# An antibody Fv against a TrpR-like YerC/YecD protein

The target, a TrpR-like YerC/YecD protein from Alphaproteobacteria: MMSNNFKTNPKEDLAKVLSDIDSSQEMNSFLTDLCTPAELRALSERWHVAKILDSNEKSYRQINSETGVSTTTIARVARFLRDEPHQGYRTVLNRLERIKND

The starting Fv: VH: EVQLQQSGTVLARPGTSVKMSCKASGYTFTSGSMHWVKQRPGQGLEWIGSISANTGITNYKQKFKGKAKLTAVTSASTAYMEVNSLTNEDSAVYYCTRRLPLSPKYYWGQGTLVTVSA VL: DIQMTQTTSSLSASLGDRVTIGCRASQDVHGWLNWYQQKPDGAVRLLIYYADDLQSGVPSRFSGSGSGTHFSLTISNLEQEDIGTYFCHQYYSSIKTFGSGTKLEIK

The two are predicted to dock like this:
């Protein structure tokens, strides 16, 4: 029993809230309040890069040239897309592909 | 196969309430949202509101706040809408539609006809 | 709330014709717009999602176009089975709204 943790898990609570928003307008408003402009740009860049990497058509240098995103960031996104155990990018990308074919 | 089966036709008296159902089959009713739409005879579609399958949180068009009540029973894969204080203006076909997470696509039930007459 | 306007309430055309149905939003919906066909029996069928993406199983003679606040559904080579009412639907905002519909009749 965790004696010092009587609080709702903040990370899980945020994930639950995000998963319940079904409006792009409302999500844009929430992300704007939740994030600094720099944070939102960084998150947006990672997602953009994940989609480009998934197409498997471009080198890291090509992606860097076209997007301005650092090769260090591109390599980190690639590692999470392929190797890391959570597989968040893969799950969402696969679902988007299934929706397209549905 | 994703399907939404709505409850049958209702004949109701003014001043009463009606509760209609929308049962989901062919998938898990634990994600996405269920939306409800009104269509009066010979008229267009009017969005009433939605309910989150995960949290039960509702959202209503202002006109329907206090008029319609959306609920869901996840274990029965069924969403409900209750329309209270019925008048002739509530005579309509009511559709449920389901939106899955990340999806722009809405899957439609067959509609429930409600007729309100003295 | 975002208002969706379809100024044409009914349209009469001949088999083989090309028809275009318009839809205007009162504010930018960022392409979060679907087109549906409602058959005379009330059944609703998705045709186009995200403004211009064709739904699986829908004939390629249906197409969507537009962005921002102006959108169109085009039906080429009109067939008898295309009888019905066509409406646009925005889901950009938390309050969803529909166009008033355009009824298509075959001469």
């Amino acid at each position: 029993m965790m004696s010092n943790n009587f609080k709702t898990n903040p990370k899980e609570d945020l994930a639950k809230v995000l998963s319940d928003i079904d409006s792009s307008q409302e999500m844009n408003s929430f992300l704007t309040d939740l994030c600094t402009p720099a944070e939102l740009r960084a998150l947006s860049e990672r997602w953009h890069v994940a989609k480009i990497l998934d197409s498997n058509e471009k080198s890291y240098r090509q992606i860097n040239s076209e997007t301005g995103v650092s090769t260090t960031t591109i390599a980190r996104v690639a590692r999470f897309l392929r190797d890391e155990p959570h597989q968040g990018y893969r799950t969402v990308l696969n679902r988007l592909e299934r929706i397209k074919n549905d | 196969e994703v399907q939404l089966q709505q409850s049958g036709t209702v004949l109701a008296r003014p001043g009463t309430s009606v509760k209609m159902s929308c049962k989901a089959s062919g998938y898990t009713f634990t994600s996405g949202s269920m939306h409800w739409v009104k269509q009066r005879p010979g008229q267009g579609l009017e969005w009433i509101g939605s309910i989150s399958a995960n949290t039960g949180i509702t959202n209503y068009k202002q006109k329907f706040k206090g008029k319609a009540k959306l609920t869901a029973v996840t274990s029965a894969s069924t969403a409900y809408m209750e329309v209270n204080s019925l008048t002739n203006e509530d005579s309509a076909v009511y559709y449920c539609t389901r939106r899955l997470p990340l999806s722009p696509k809405y899957y439609w039930g067959q509609g429930t006809l409600v007729t309100v007459s003295a | 709330d975002i208002q969706m306007t379809q100024t044409t309430s009914s349209l009469s055309a001949s088999l083989g014709d090309r028809v275009t149905i318009g839809c205007r939003a009162s504010q930018d919906v960022h392409g979060w717009l679907n087109w549906y066909q409602q058959k005379p029996d009330g059944a609703v069928r998705l045709l186009i999602y995200y403004a211009d993406d064709l739904q699986s199983g829908v004939p390629s003679r249906f197409s969507g176009s537009g962005s921002g606040t102006h959108f169109s559904l085009t039906i080429s080579n009109l067939e008898q089975e295309d009888i019905g009412t066509y409406f646009c639907h925005q889901y950009y905002s938390s309050i969803k709204t529909f166009g008033s519909g355009t009824k298509l009749e075959i001469k």

The site joins two stretches of the target: Ser19 to Asn28, where a loop links two helices, and the helix running through Val92 to Asn101, followed by Asp102. Binder residues carry the label HC (heavy chain) or LC (light chain), while unlabelled residues belong to the target. Numbering is sequential along each chain.

Nothing here is measured: every structure and binding effect is a computational prediction. Each mutant is compared with the template, the best design so far.

## Around Asp20, Ser24 and Asp102

What is the predicted consequence of HC S52Y with LC Q55R, S93T and K96T? Reduced binding. In the template, HC Ser52 hydrogen-bonds to Asp20, LC Gln55 to the Asp102 backbone, and LC Lys96 to the Asp22 backbone, with a salt bridge to Asp22 as well. LC Ser93 only grazes the target. The mutant cannot be placed reliably. Replacing three polar contacts at once may be too much, but no single mutation can be blamed.

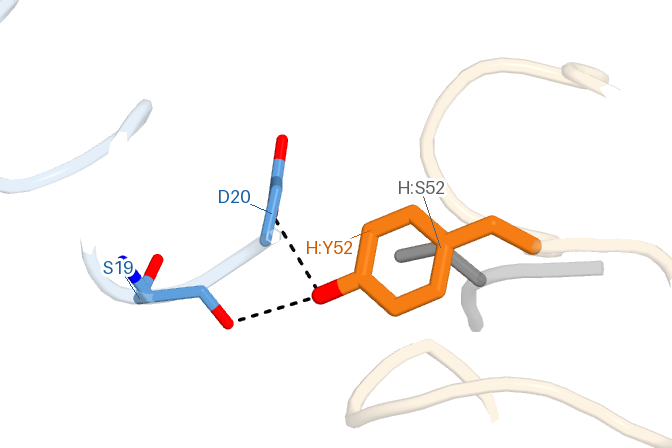
HC S52Y near Ser19 and Asp20, with the old side chain gray, the new one orange and target residues blue. Each close-up shows one of several predicted models, with close polar atoms joined by dashes; only those that persist from model to model count as bonds in the text.

Do HC A53L and Y107H undermine what the template does well? No, they are predicted to build on it. HC position 53, in CDR2, has no stable contact as either residue, and HC His107, in CDR3, loses the tyrosine's hydrogen bond to Asp102. The contacts do not explain the gain. Both mutations enter the template.

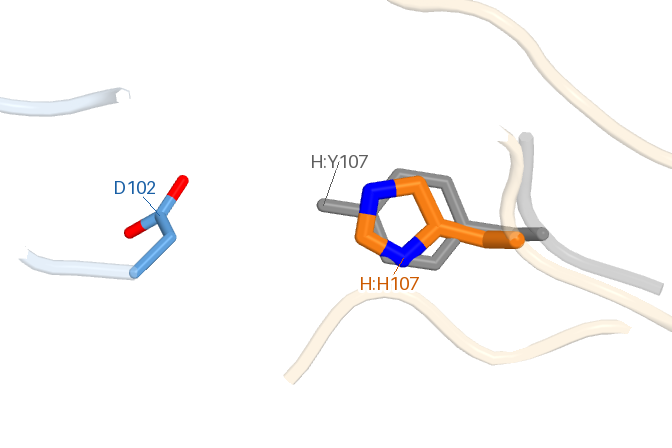
HC Y107H beside Asp102.

Is there a binding penalty from HC N54L with LC W32Y, Y49V and Y92F? Yes, a penalty is predicted. HC position 54 still skims Ser19, LC Tyr32 still rests on Ser24, and LC Phe92 keeps the tyrosine's contacts with Ser23 to Gln25. LC Val49, in the framework, gives up a faint touch on Lys100. Although HC Ile57 gains packing on Asp20, HC Lys105 lets go of Ile99 and LC Gln55 of Asp102. That loosening may account for the penalty.

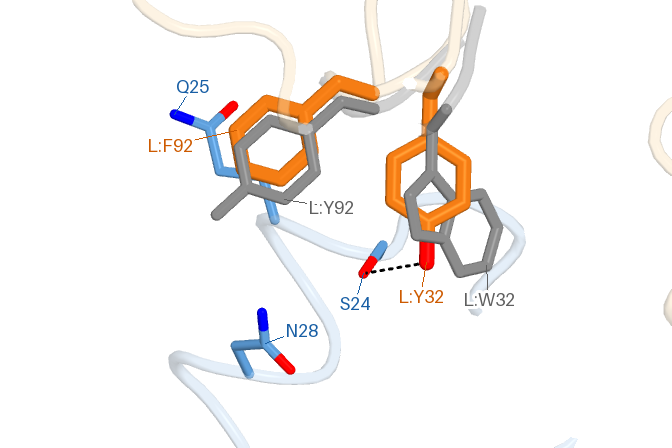
LC Y92F and W32Y near Ser24, Gln25 and Asn28.

Is the mutant with HC S52Y and LC S93Y a better binder than the template? No, it is modelled as poorer. HC Tyr52 lies against Asp20 and Asp22, now bonding to the Asp20 backbone. LC Tyr93 packs on Gln25, and LC Tyr92 gains a hydrogen bond to Asn28. However, LC Lys96 loses both links to Asp22, and HC Thr55 stops packing on Asp20. The added rings may displace more useful contacts than they supply.

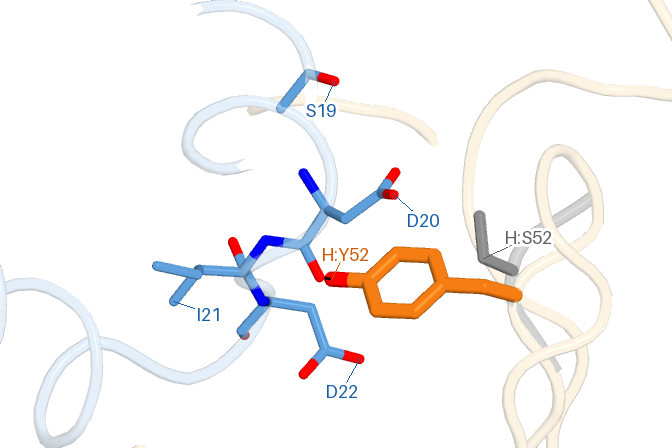
HC S52Y with Ser19, Asp20, Ile21 and Asp22.

How do HC I57S and LC S56T, S93R and S94V affect predicted binding? They reduce it sharply, leaving no dependable pose. The first three positions make only glancing contacts in the template, while LC Ser94 bonds to Ser23 through its backbone. Valine retains that backbone, so the contacts offer no clear cause.

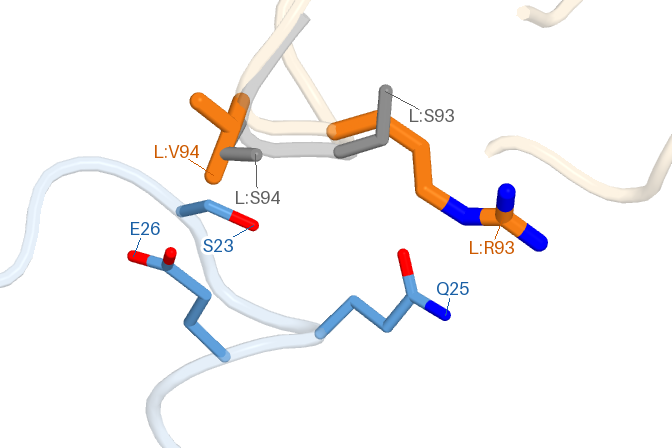
LC S94V and S93R near Ser23, Gln25 and Glu26.

## HC CDR3 and Ile99

Does HC S103I undermine the template? Yes, severely, according to the prediction. HC Ser103 sits against Ile99, and a hydrophobic replacement might seem a natural partner. Yet this mutation alone leaves the complex without a reliable pose. The space may be too tight for a larger side chain, or the loop may need serine to hold its shape.

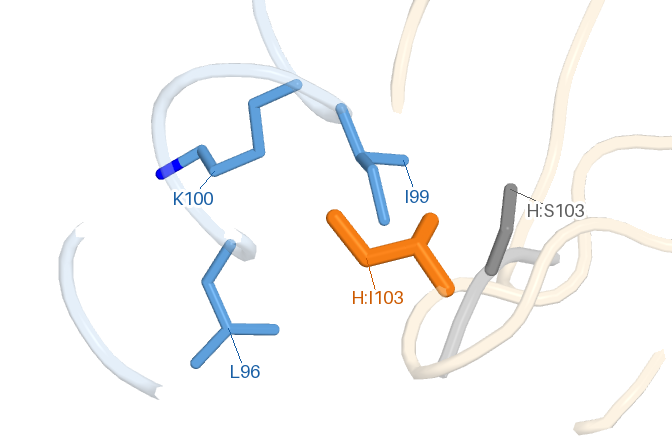
HC S103I beside Leu96, Ile99 and Lys100.

Is there any cost to HC Y27F and S103L with LC Y92T and S94T? Yes, a large predicted one, and the placement becomes uncertain. In the template, HC Tyr27 brushes Arg95, HC Ser103 meets Ile99, LC Tyr92 covers Ser24 and Gln25, and LC Ser94 bonds to Ser23. Enlarging HC position 103 is a suspect, given the isoleucine result, but removing the LC Tyr92 ring could also contribute.

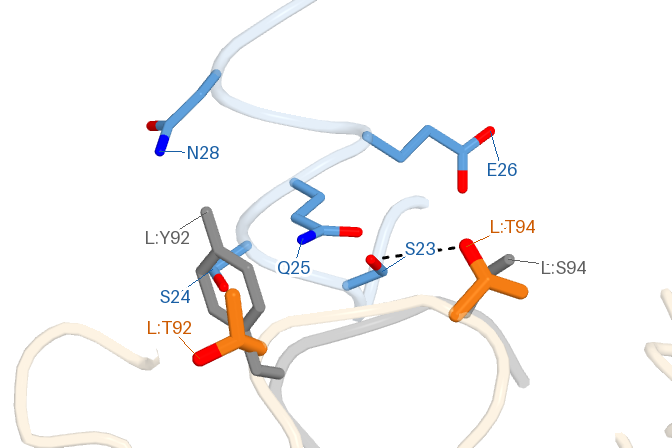
LC Y92T and S94T along Ser23 to Glu26 and Asn28.

Does HC K105M make a better binder? No, the computed binding is far poorer, with no trustworthy pose. HC Lys105 packs on Ile99 and hydrogen-bonds to the backbones of Ile99 and Asp102. Methionine offers a similar flexible chain without the charged amino group. That group probably matters here, since exposed carbonyls at a helix end welcome a positive hydrogen-bond donor.

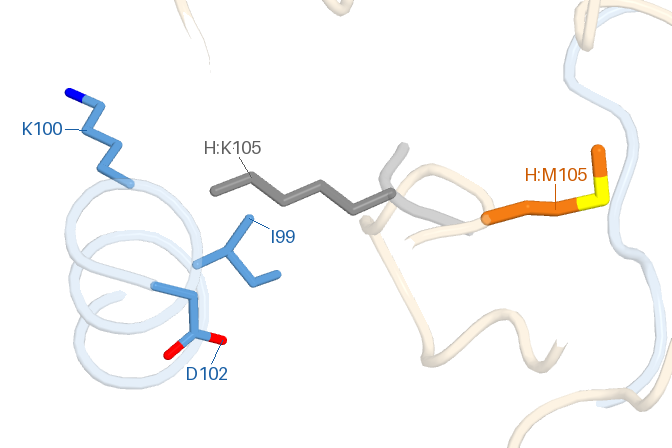
HC K105M, laid onto the template's pose, with Ile99, Lys100 and Asp102.

## The stretch from Asp20 to Ser24

What does LC W32E do to predicted binding? It enhances it. The CDR1 tryptophan packs on Ser24, whereas glutamate hydrogen-bonds to it. A small polar residue plausibly prefers a carboxylate partner to an aromatic face. The gain comes even though LC Tyr92 loses its backbone bond to Ser23 and LC Lys96 its salt bridge to Asp22. LC Glu32 joins the template.

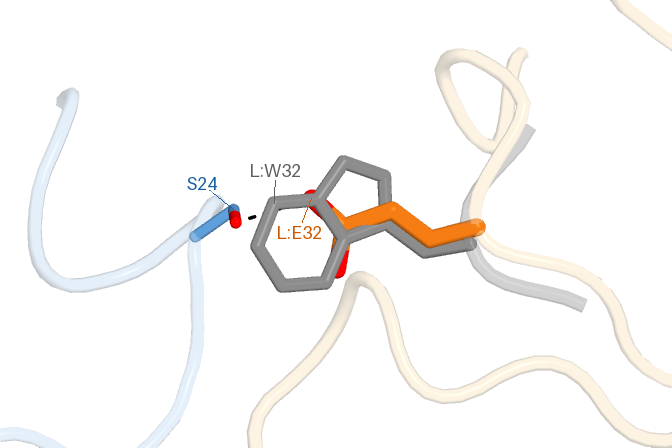
LC W32E beside Ser24.

Does HC S52M undermine the template? No, it is predicted to keep pace. Methionine trades the serine's hydrogen bond to Asp20 for packing on Asp22. HC Thr55 also loses its contacts with Asp20, and HC Arg99 its bond to the Asp22 backbone. The new packing may offset these losses. The template keeps serine.

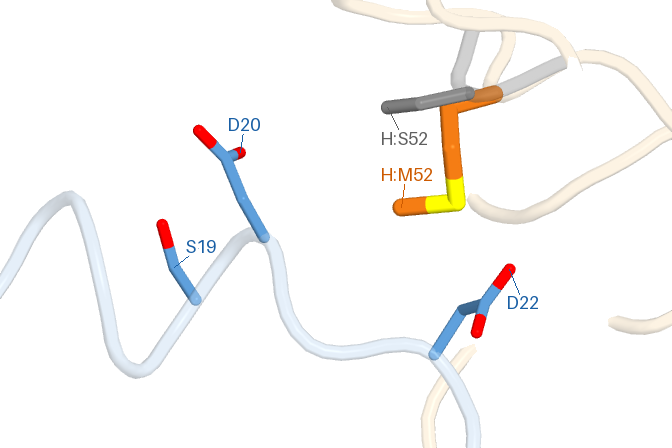
HC S52M near Ser19, Asp20 and Asp22.

Is there a penalty from HC M34V, S52M and T55S with LC S56A? None; the prediction shows a bonus. HC Met52 now packs on both Asp20 and Asp22, while HC Ser55 keeps the threonine's hydrogen bond to Asp20 without its packing. HC Ile57 settles against Asp20, and HC His107 bonds to Asp102. HC position 34 still lacks a stable contact, and LC position 56 still grazes Asn101 and Asp102. Since S52M alone is neutral, the gain appears to need at least one companion, perhaps the smaller HC Ser55 making room. All four mutations carry forward.

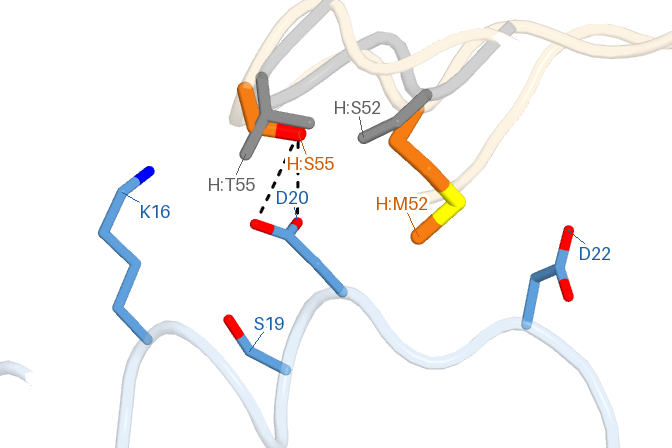
HC S52M and T55S with Lys16, Ser19, Asp20 and Asp22.

## The CDR3 loops and HC CDR2

Is the HC K105F mutant the better binder? No, it is expected to be far poorer, and no convincing pose emerges. Like methionine, phenylalanine cannot reproduce the lysine's hydrogen bonds to the Ile99 and Asp102 backbones. Both results suggest that hydrophobic contact alone is insufficient here.

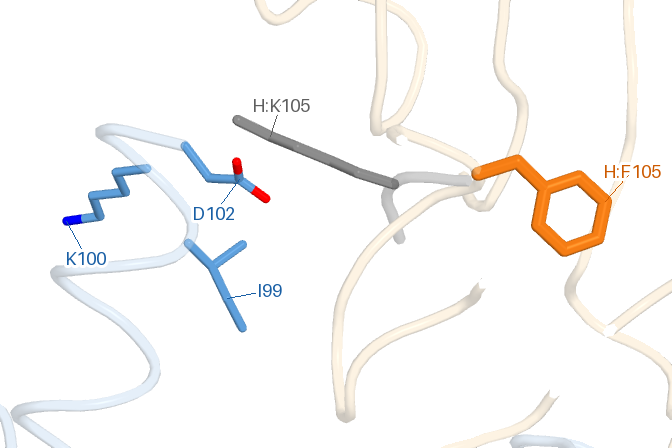
HC K105F, laid onto the template's pose, with Ile99, Lys100 and Asp102.

What is the predicted effect of HC L100M with S103N? Reduced binding. HC position 100 has no lasting contact before or after. HC Asn103 still packs on Ile99, but HC His107 loses its bond to Asp102. This fits a preference for a small residue at HC position 103, although the two mutations are not separated.

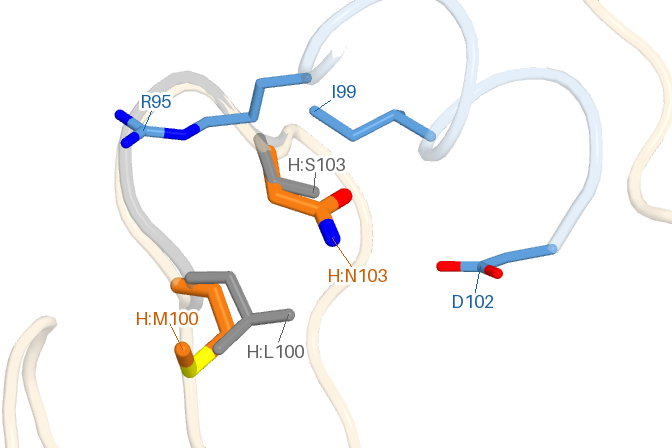
HC S103N and L100M near Arg95, Ile99 and Asp102.

Do HC N59W and S103N with LC Y92D and S94E undermine the template? Yes, heavily, in the model. HC Trp59 adds packing on Asp22, HC Asn103 stays on Ile99, and HC Pro104 joins it there. LC Asp92, however, loses the ring's packing on Ser24 and Gln25, keeping only the backbone bond to Gln25. LC Glu94 packs on Glu26 as the serine does and gains a backbone bond to Ser23, but brings two negative charges together. LC Lys96 swaps its bond to the Asp22 backbone for a salt bridge, and HC His107 releases Asp102. Lost packing and repulsion are plausible causes.

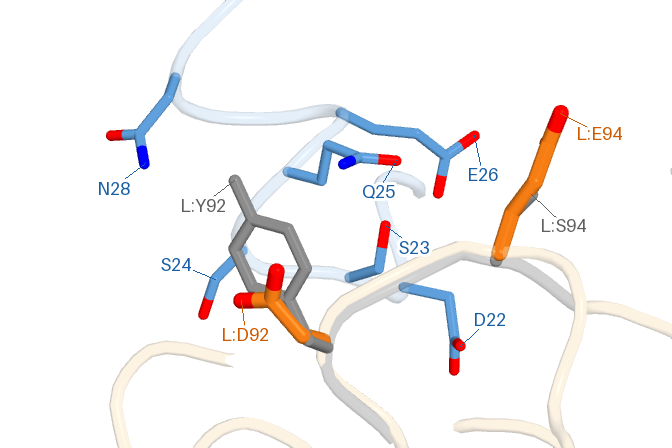
LC Y92D and S94E along Asp22 to Glu26 and Asn28.

Is there any penalty from HC I57A? None is predicted, and no bonus either. Isoleucine packs on Asp20, while alanine hardly reaches it, so this contact seems to contribute little. The template is unchanged.

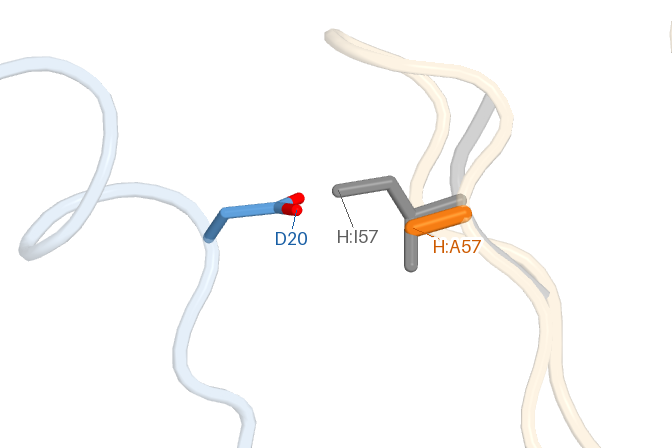
HC I57A beside Asp20.

## What the target wants

The best design carries HC M34V, S52M, A53L, T55S and Y107H with LC W32E and S56A. It is predicted to bind far better than the starting Fv, with moderate confidence in the interface.

Its sequence: VH: EVQLQQSGTVLARPGTSVKMSCKASGYTFTSGSVHWVKQRPGQGLEWIGSIMLNSGITNYKQKFKGKAKLTAVTSASTAYMEVNSLTNEDSAVYYCTRRLPLSPKYHWGQGTLVTVSA VL: DIQMTQTTSSLSASLGDRVTIGCRASQDVHGELNWYQQKPDGAVRLLIYYADDLQAGVPSRFSGSGSGTHFSLTISNLEQEDIGTYFCHQYYSSIKTFGSGTKLEIK

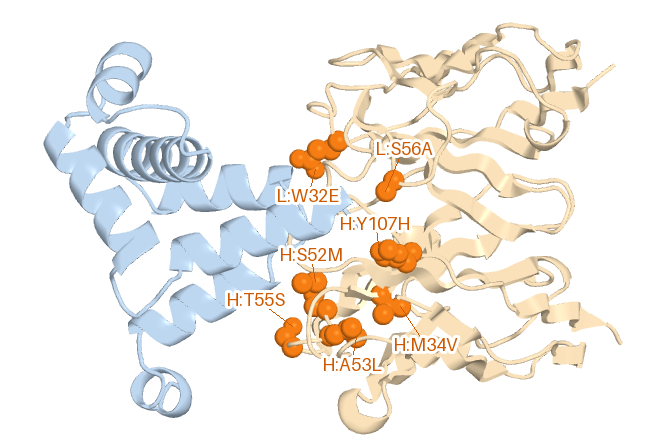
The final complex, with the target pale blue, the binder pale orange and the side chains that differ from the start as orange spheres.

At the helix carrying Arg95 to Ile99, the predictions favor lysine at HC position 105 to bond with the backbone, and a small serine at HC position 103. HC Leu102 covers Arg95 and Leu96, while HC His107 and LC Gln55 hydrogen-bond to Asp102.

Across the site, they favor glutamate at LC position 32 facing Ser24. The best design also keeps the LC Tyr92 ring over Ser24 and Gln25, and LC Lys96 on the Asp22 backbone. Around Asp20, a flexible HC Met52 works alongside a small hydrogen-bonding HC Ser55, and HC position 57 tolerates trimming to alanine.

The predictions argue most clearly against hydrophobic replacements for HC Lys105 and extra bulk at HC position 103. More tentatively, because these appear only in combinations, they disfavor tyrosine at HC position 52, losing the ring at LC position 92, and an acid at LC position 94 next to Glu26.